Engineer: The target is a bacterial SUF system FeS assembly protein of the NifU family: MEQQLNELYHPLILEHNQHPRHYEKHPEAGVILDAYNSLCGDKFKLYLDIKEGRVVQASFSGYGCAVSKAATSVLVDKIQGKTLEEVKILLGDYFAATKTEHKLAIDIDPDLLAFAAAKKFPGRLKCAVLSWEAMEEYLQRR

The starting antibody Fv, numbered sequentially along each chain, is: VH: QITLKESGPTLVKPTQTLTLTCTVSGFSLTFYDVHWIRQPPGKALEWLGVILRNSKAYYNAAFMSRLTITKDNSKNQVVLTMNNMDPVDTATYYCARLDDVEMYFDYWGQGTLVTVSS VL: DIQMTQSPSSLSASVGDRVTITCKASQDILYNLAWYQQKPGKAPKLLIYDASKRHTGVPDRFSGSGYGTDFTFTISSLQPEDIATYFCQQNMKLPFTFGQGTKLEIK

Predicted complex (target, then binder):
Amino acid sequence: MEQQLNELYHPLILEHNQHPRHYEKHPEAGVILDAYNSLCGDKFKLYLDIKEGRVVQASFSGYGCAVSKAATSVLVDKIQGKTLEEVKILLGDYFAATKTEHKLAIDIDPDLLAFAAAKKFPGRLKCAVLSWEAMEEYLQRR
Amino acid sequence: QITLKESGPTLVKPTQTLTLTCTVSGFSLTFYDVHWIRQPPGKALEWLGVILRNSKAYYNAAFMSRLTITKDNSKNQVVLTMNNMDPVDTATYYCARLDDVEMYFDYWGQGTLVTVSS
Amino acid sequence: DIQMTQSPSSLSASVGDRVTITCKASQDILYNLAWYQQKPGKAPKLLIYDASKRHTGVPDRFSGSGYGTDFTFTISSLQPEDIATYFCQQNMKLPFTFGQGTKLEIK
Repeated sequence: MEQQLNELYHPLILEHNQHPRHYEKHPEAGVILDAYNSLCGDKFKLYLDIKEGRVVQASFSGYGCAVSKAATSVLVDKIQGKTLEEVKILLGDYFAATKTEHKLAIDIDPDLLAFAAAKKFPGRLKCAVLSWEAMEEYLQRR
Repeated sequence: QITLKESGPTLVKPTQTLTLTCTVSGFSLTFYDVHWIRQPPGKALEWLGVILRNSKAYYNAAFMSRLTITKDNSKNQVVLTMNNMDPVDTATYYCARLDDVEMYFDYWGQGTLVTVSS
Repeated sequence: DIQMTQSPSSLSASVGDRVTITCKASQDILYNLAWYQQKPGKAPKLLIYDASKRHTGVPDRFSGSGYGTDFTFTISSLQPEDIATYFCQQNMKLPFTFGQGTKLEIK
């Protein structure tokens, strides 16, 4: 139904797909993360420079669907200048928005809530969380 | 030295199953994705599918009902299987490596022409 | 799927000429475009990636430009060894798609 697809393609998702933030290769970055999805073929790289526990630069490259590109664009944009502790909080908020009921989430950034509809579409949920899960994994193994 | 080489039959009858093997050298299939691409005579290249470094495969929707890609990391082999061949499937078949950094095809096999006819 | 359309389909030029080939995408692909050279009987070879960056070892006479939907590939001074088919490829999303090719011949 067209209305259900419109929920998935929130205006913020469309904006980030059309104008992805920090969409550039940085092969000399101090940390390079791979994010790929065998179900839809999406593949992104995250390029991070982290100094004294702070993300001083983040960018991404790769190919994928509109939802995965927009979600990755939001990730790299939101983590610019943040401490790793602030990034952990951001990740928690995003997973609350995309994977759980909203009644347990308080004061979640509306930009993250734009992806909440993805859980209604199982293949789209994986697209929405692909790069965010790669970031979570990195922080856990540090 | 990085190489890819396709091997298999060059003539297949309609309705038969095509099996092609891509043998790689100079890199590990655990670190690179390998794609299959074909070129019908006088026409544009067509992307068929990919086998990822984690051994999961993804296919072009136009071919997915009759296409399977598998690999054996220890033998350095990627295998394409395509069922129910038709004369329109006559093409040169390539395997190619996707560069991990730039994400374009930096190394291709020499290709093998597969003719589908009675 | 993103359709890639090249022009011209064939081209004859003399050694030393400037050669230009165009590629148009059916939708915005940003900079996600590569150019390949395919000599007769051989596999394709990557020349240009990200629309304008030369791959390692590619001579300076080869260049690319463009962004969005309209892209140009240029050989600044044609050499005898440049006889080949040239084609573009988008890598913004799967399935990857290719232009039909431009066959370049030397007069």

Analyst: All structures and binding outcomes here are computed predictions, and none comes from a measurement.

Engineer: What does light-chain Tyr31Trp do?

Analyst: It is predicted to be damaging, so the start remains the running best. Tyrosine rests against target Tyr23 and hydrogen-bonds to its backbone. Tryptophan keeps the packing and reaches target Lys25 but loses the bond. Its larger ring may fit this spot less well.

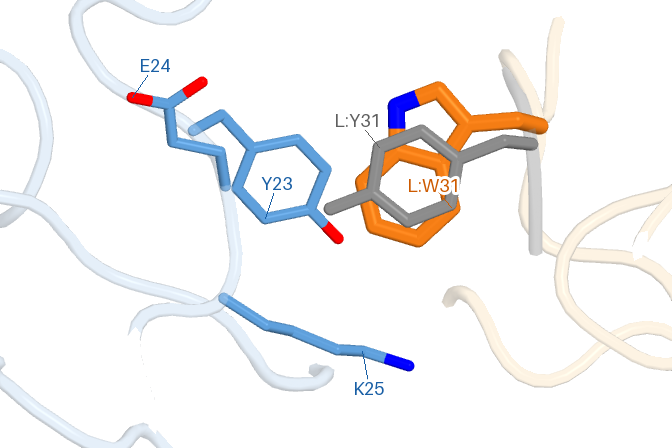
Light-chain Tyr31Trp, with the old side chain gray, the new one orange, and target Tyr23, Glu24 and Lys25 blue. Throughout, dashed lines are the polar contacts of just the one model drawn; the text goes by what most predictions agree on, which may be fewer bonds.

Engineer: And heavy-chain Arg53Glu?

Analyst: This mutant is expected to be a far weaker binder. Arginine forms a salt bridge with target Asp34, though it lies near the positive target Lys43. The mutant has no reliable placement, but facing Asp34 with another acid may be more than the starting interface can absorb.

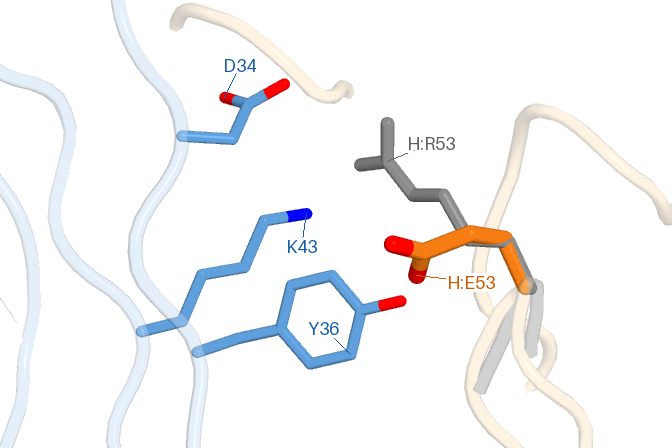
Heavy-chain Arg53Glu laid onto the earlier pose, with target Asp34, Tyr36 and Lys43.

Engineer: How about light-chain Asn32Ser?

Analyst: It is far inferior by the score. Asparagine hydrogen-bonds to target Tyr23, while the serine complex cannot be modelled confidently. The shorter side chain may fail to reach that partner.

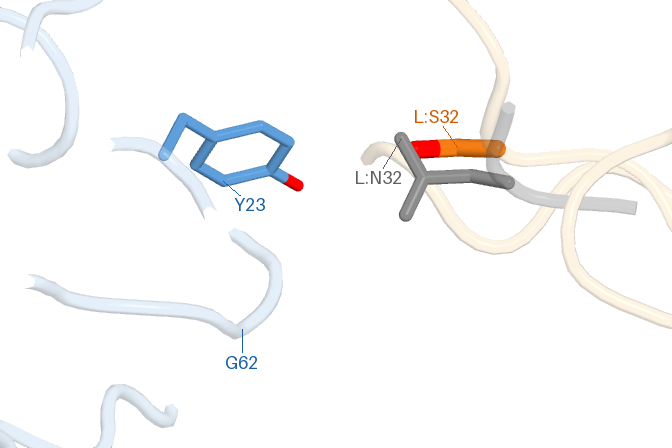
Light-chain Asn32Ser beside target Tyr23 and Gly62.

Engineer: What happens with heavy-chain Leu98Glu?

Analyst: The edit is predicted to be advantageous and enters the running best. Leucine, in CDR-H3, simply lies against target Tyr63. Glutamate keeps that packing, hydrogen-bonds to the tyrosine and forms a salt bridge with target Lys43. These gains apparently outweigh the bridges lost between heavy-chain Arg53 and target Asp34, and between heavy-chain Asp100 and target Lys43.

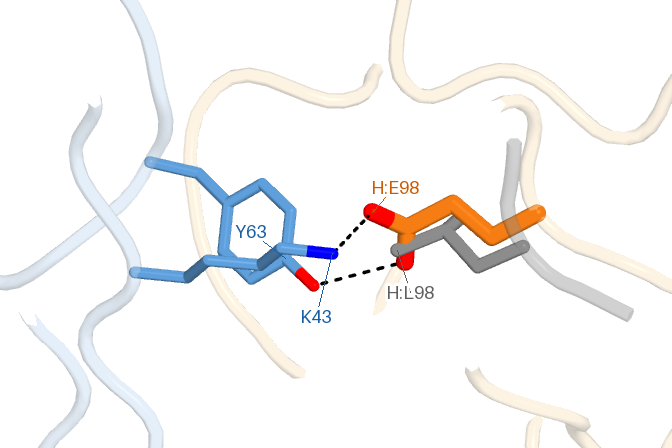
Heavy-chain Leu98Glu with target Lys43 and Tyr63.

Engineer: What about heavy-chain Phe31Glu and Glu102Ile with light-chain Lys93Gln?

Analyst: The mutant is expected to be a much stronger binder, and all three edits carry forward. Heavy-chain 102 loses its salt bridge to target Lys25 but keeps its backbone hydrogen bond there. Heavy-chain 31 has no persistent contact either way, and light-chain 93 still only grazes target Tyr63 and Gly64. Heavy-chain Lys56 stops packing against target Ser38. The contacts do not explain the gain, and no single edit can take the credit.

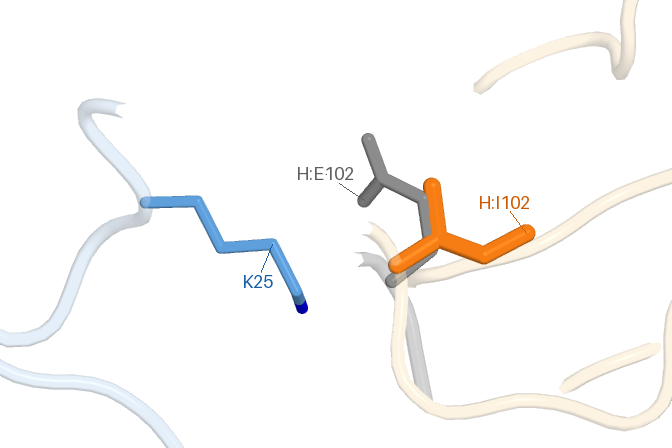
Heavy-chain Glu102Ile next to target Lys25.

Engineer: And heavy-chain Glu98Met with light-chain Asn32Tyr and Phe96Tyr?

Analyst: Together they are predicted to be severely damaging. In the running best, heavy-chain Glu98 engages target Lys43 and Tyr63, light-chain Asn32 bonds to target Tyr23, and light-chain Phe96 leans on target Tyr63. The mutant's arrangement is too uncertain to read, and the blame cannot be divided.

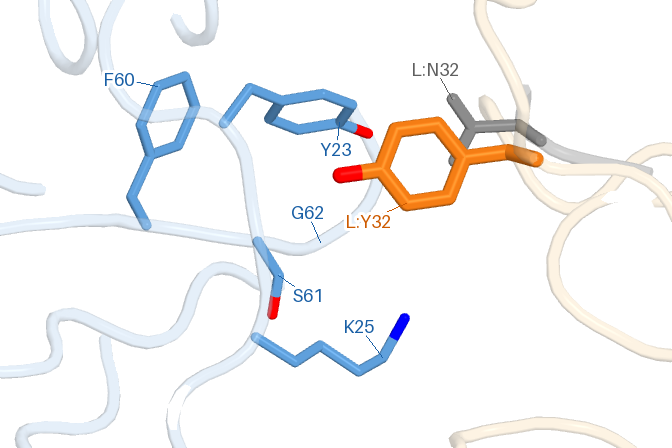
Light-chain Asn32Tyr laid onto the earlier pose, with target Tyr23, Lys25 and Phe60 to Gly62.

Engineer: How does heavy-chain Asp100Gln fare?

Analyst: It is predicted to be tolerated, without a gain, so aspartate stays. Salt bridges to target Lys43 and Lys45, the former seen only in some predictions, give way to a backbone hydrogen bond with Lys45. Heavy-chain Arg53 regains its bridge to target Asp34, which may compensate.

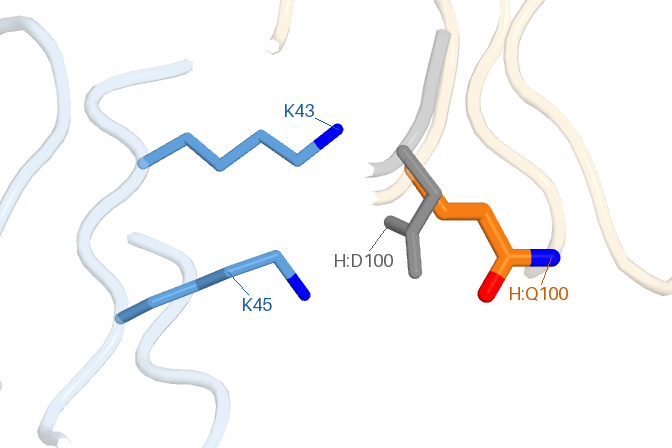
Heavy-chain Asp100Gln with target Lys43 and Lys45.

Engineer: What of heavy-chain Leu52Trp?

Analyst: Superior by the score, this mutant becomes the running best. Leucine, in CDR-H2, packs only against target Tyr36. Tryptophan spreads across target Tyr36, Asn37, Ser38, Gly41 and Asp42, and hydrogen-bonds to target Tyr63. A broad ring carrying a donor seems well suited to this loop. Heavy-chain Arg53 also bridges to target Asp34, bonds to target Tyr36 and no longer sits near target Lys43.

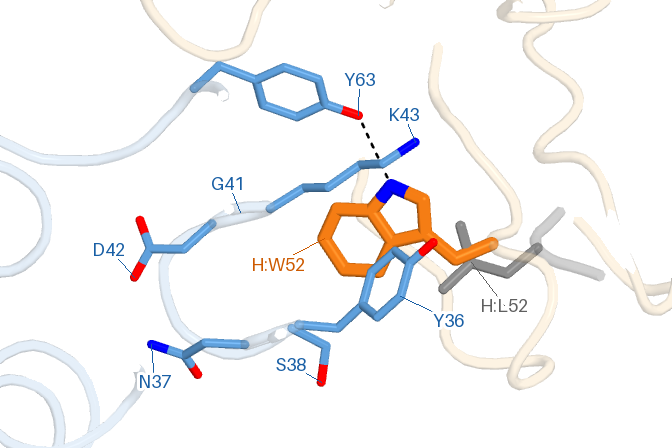
Heavy-chain Leu52Trp with target Tyr36 to Ser38, Gly41 to Lys43, and Tyr63.

Engineer: What does heavy-chain Arg53Glu do on this background?

Analyst: Here it is about level by the score, and arginine stays. The bridge to target Asp34 becomes a close pairing of like charges, but glutamate still hydrogen-bonds to target Tyr36 and also packs against it. A positive charge near target Lys45 disappears too. The intervening edits seem to make the interface less dependent on this arginine.

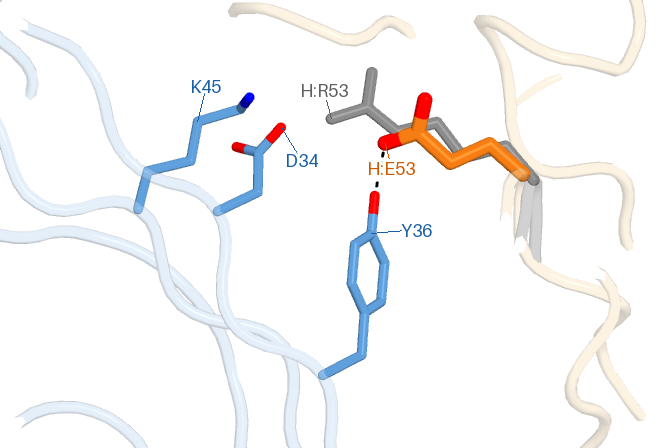
Heavy-chain Arg53Glu with target Asp34, Tyr36 and Lys45.

Engineer: How about heavy-chain Glu98Ser and Tyr104Phe with light-chain Asp50Ser?

Analyst: A far weaker binder is expected. Heavy-chain 98 lets go of target Lys43 and Tyr63, light-chain 50 loses its bridge to target Lys25, and heavy-chain 104 has no lasting contact in either form. Light-chain Asn32 also loses its packing against target Tyr23. New heavy-chain packing against the target's lysines does not make up the difference. The lost salt bridges are a plausible cause, though no edit is isolated.

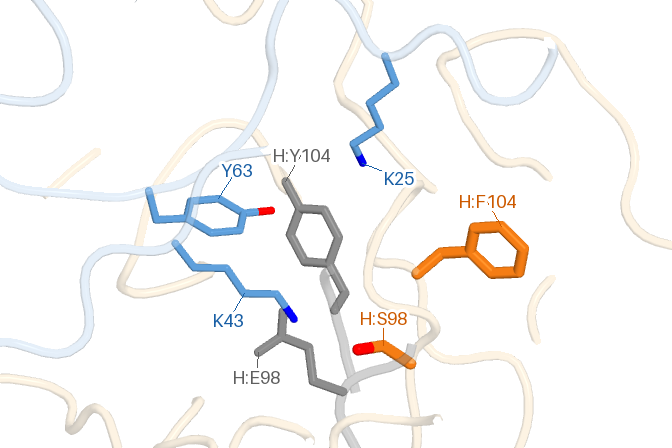
Heavy-chain Glu98Ser and Tyr104Phe with target Lys25, Lys43 and Tyr63.

Engineer: And heavy-chain Glu98Arg alone?

Analyst: That is predicted to be highly damaging. Glutamate holds target Lys43 and Tyr63, whereas arginine yields no trustworthy complex. A longer, positive side chain probably repels the lysine and may crowd the tyrosine.

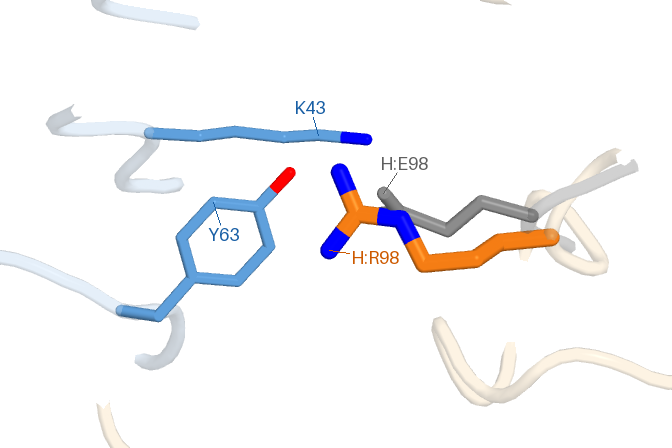
Heavy-chain Glu98Arg laid onto the earlier pose, with target Lys43 and Tyr63.

Engineer: What comes of heavy-chain Met103Phe?

Analyst: Predicted binding is about the same, so methionine stays. It lies against target Lys45 and Gly62, and phenylalanine extends that to target Lys25, Lys43, Ser61 and Tyr63. However, heavy-chain Ile102 loses its backbone bond to target Lys25, perhaps cancelling the wider packing.

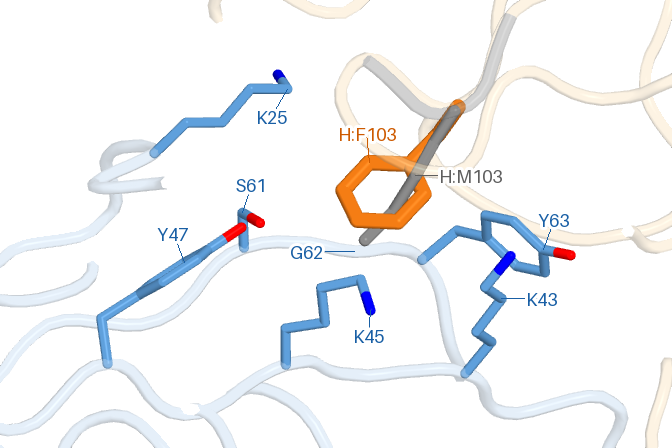
Heavy-chain Met103Phe with target Lys25, Lys43, Lys45 and Ser61 to Tyr63.

Engineer: What about heavy-chain Asn54His with light-chain Gln27Leu and Tyr31Glu?

Analyst: The set is predicted to be tolerated but is not carried forward. Histidine settles against target Tyr36, which asparagine only brushes, and light-chain 27 has no stable contact either way. Light-chain 31 loses its hydrogen bond and most of its contact with target Tyr23. Heavy-chain Ile102 loses its bond to target Lys25, while heavy-chain Asp100 no longer sits near the like-charged target Asp34. Gains and losses may balance.

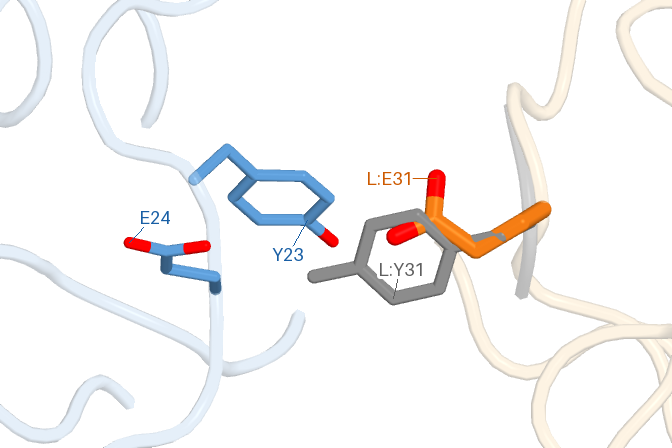
Light-chain Tyr31Glu beside target Tyr23 and Glu24.

Engineer: How does light-chain Phe96Trp compare?

Analyst: It is roughly equal by the score, leaving the running best unchanged. Either ring at this CDR-L3 position rests on target Tyr63, suggesting room for extra bulk but no reward for it.

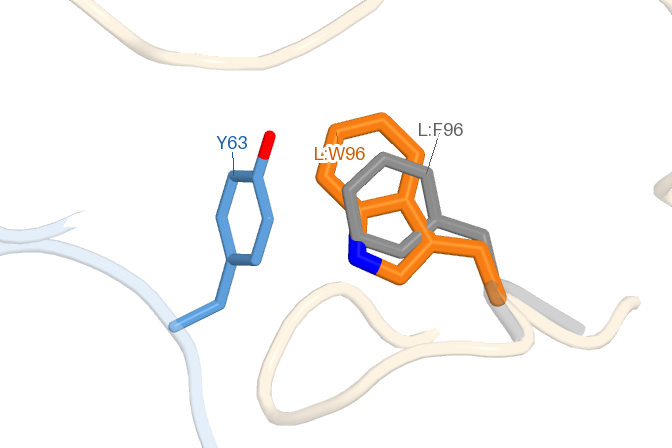
Light-chain Phe96Trp with target Tyr63.

Engineer: And heavy-chain Lys56Gln?

Analyst: This mutant is expected to bind about equally well, and lysine stays. Glutamine packs against target Ser38, which lysine only skims, and heavy-chain Trp52 adds contact with target Lys43. Those additions appear to matter little.

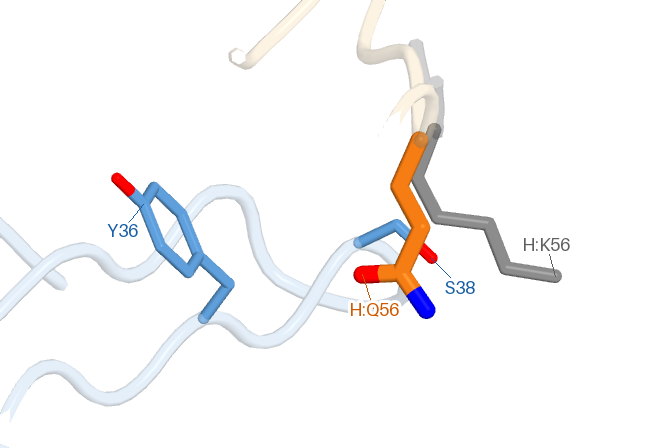
Heavy-chain Lys56Gln near target Tyr36 and Ser38.

Engineer: What does light-chain Phe96Tyr do by itself?

Analyst: It is inferior by the score and is not kept. The ring still meets target Tyr63, but heavy-chain Glu98 loses its hydrogen bond and packing there, while heavy-chain Met103 gains contact. Since tryptophan is tolerated, the likely trouble is the added hydroxyl disturbing this polar arrangement, more than size.

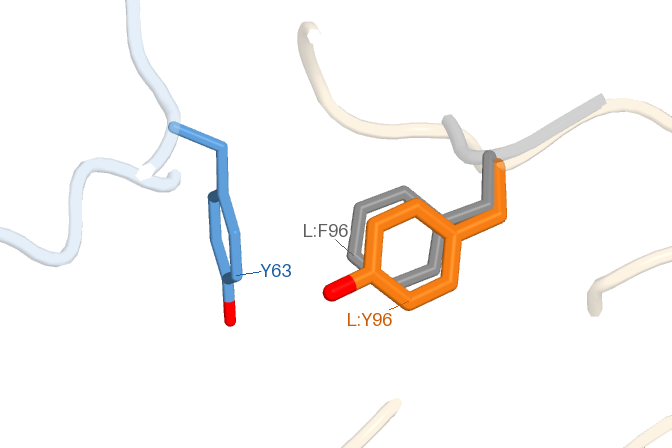
Light-chain Phe96Tyr with target Tyr63.

Engineer: And light-chain Tyr31Phe?

Analyst: The edit is predicted to be tolerated, and tyrosine stays. Phenylalanine keeps the packing against target Tyr23 without the hydrogen bond, and heavy-chain Ile102 loses its bond to target Lys25. The hydroxyl thus looks dispensable, which points to bulk or shape as tryptophan's problem at this position.

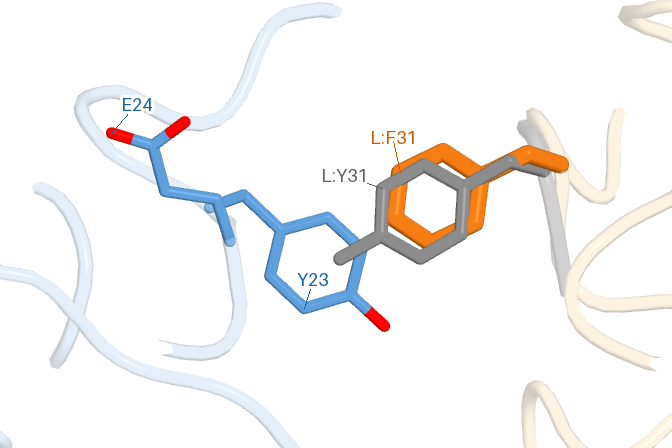
Light-chain Tyr31Phe beside target Tyr23 and Glu24.

Engineer: Which design is best overall?

Analyst: The one with heavy-chain Phe31Glu, Leu52Trp, Leu98Glu and Glu102Ile, plus light-chain Lys93Gln. Its interface is confidently modelled, and it is expected to be a far stronger binder than the start: VH: QITLKESGPTLVKPTQTLTLTCTVSGFSLTEYDVHWIRQPPGKALEWLGVIWRNSKAYYNAAFMSRLTITKDNSKNQVVLTMNNMDPVDTATYYCAREDDVIMYFDYWGQGTLVTVSS VL: DIQMTQSPSSLSASVGDRVTITCKASQDILYNLAWYQQKPGKAPKLLIYDASKRHTGVPDRFSGSGYGTDFTFTISSLQPEDIATYFCQQNMQLPFTFGQGTKLEIK

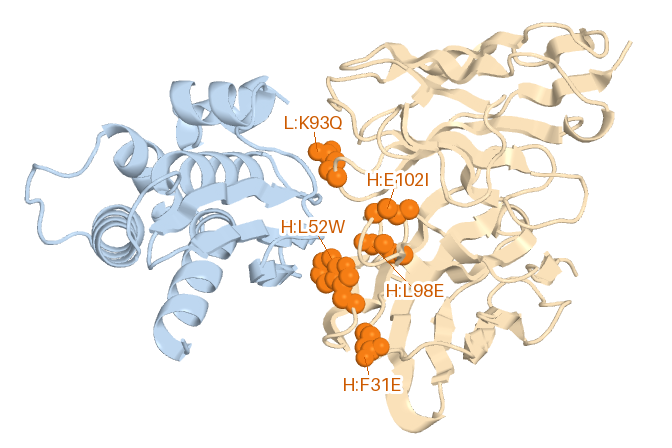
The whole final complex, with the target pale blue, the binder pale orange and side chains that differ from the start as orange spheres.

Engineer: What does this target want from a binder?

Analyst: The predictions favor glutamate at heavy-chain 98 to engage target Lys43 and Tyr63, and tryptophan at heavy-chain 52 to cover the target stretch from Tyr36 to Asp42. They favor asparagine at light-chain 32 for target Tyr23, and phenylalanine or tryptophan at light-chain 96 for target Tyr63. An acid at light-chain 50 facing target Lys25 may help, as may the trio of heavy-chain Glu31, heavy-chain Ile102 and light-chain Gln93, but that evidence comes only from combined edits.

They disfavor arginine at heavy-chain 98 and, on the light chain, serine at 32, tryptophan at 31 and tyrosine at 96. Heavy-chain 56, 100 and 103 accept the replacements tried, so added contact alone does not ensure a predicted gain. Reversing the charge at heavy-chain 53 is tolerated only on the improved background.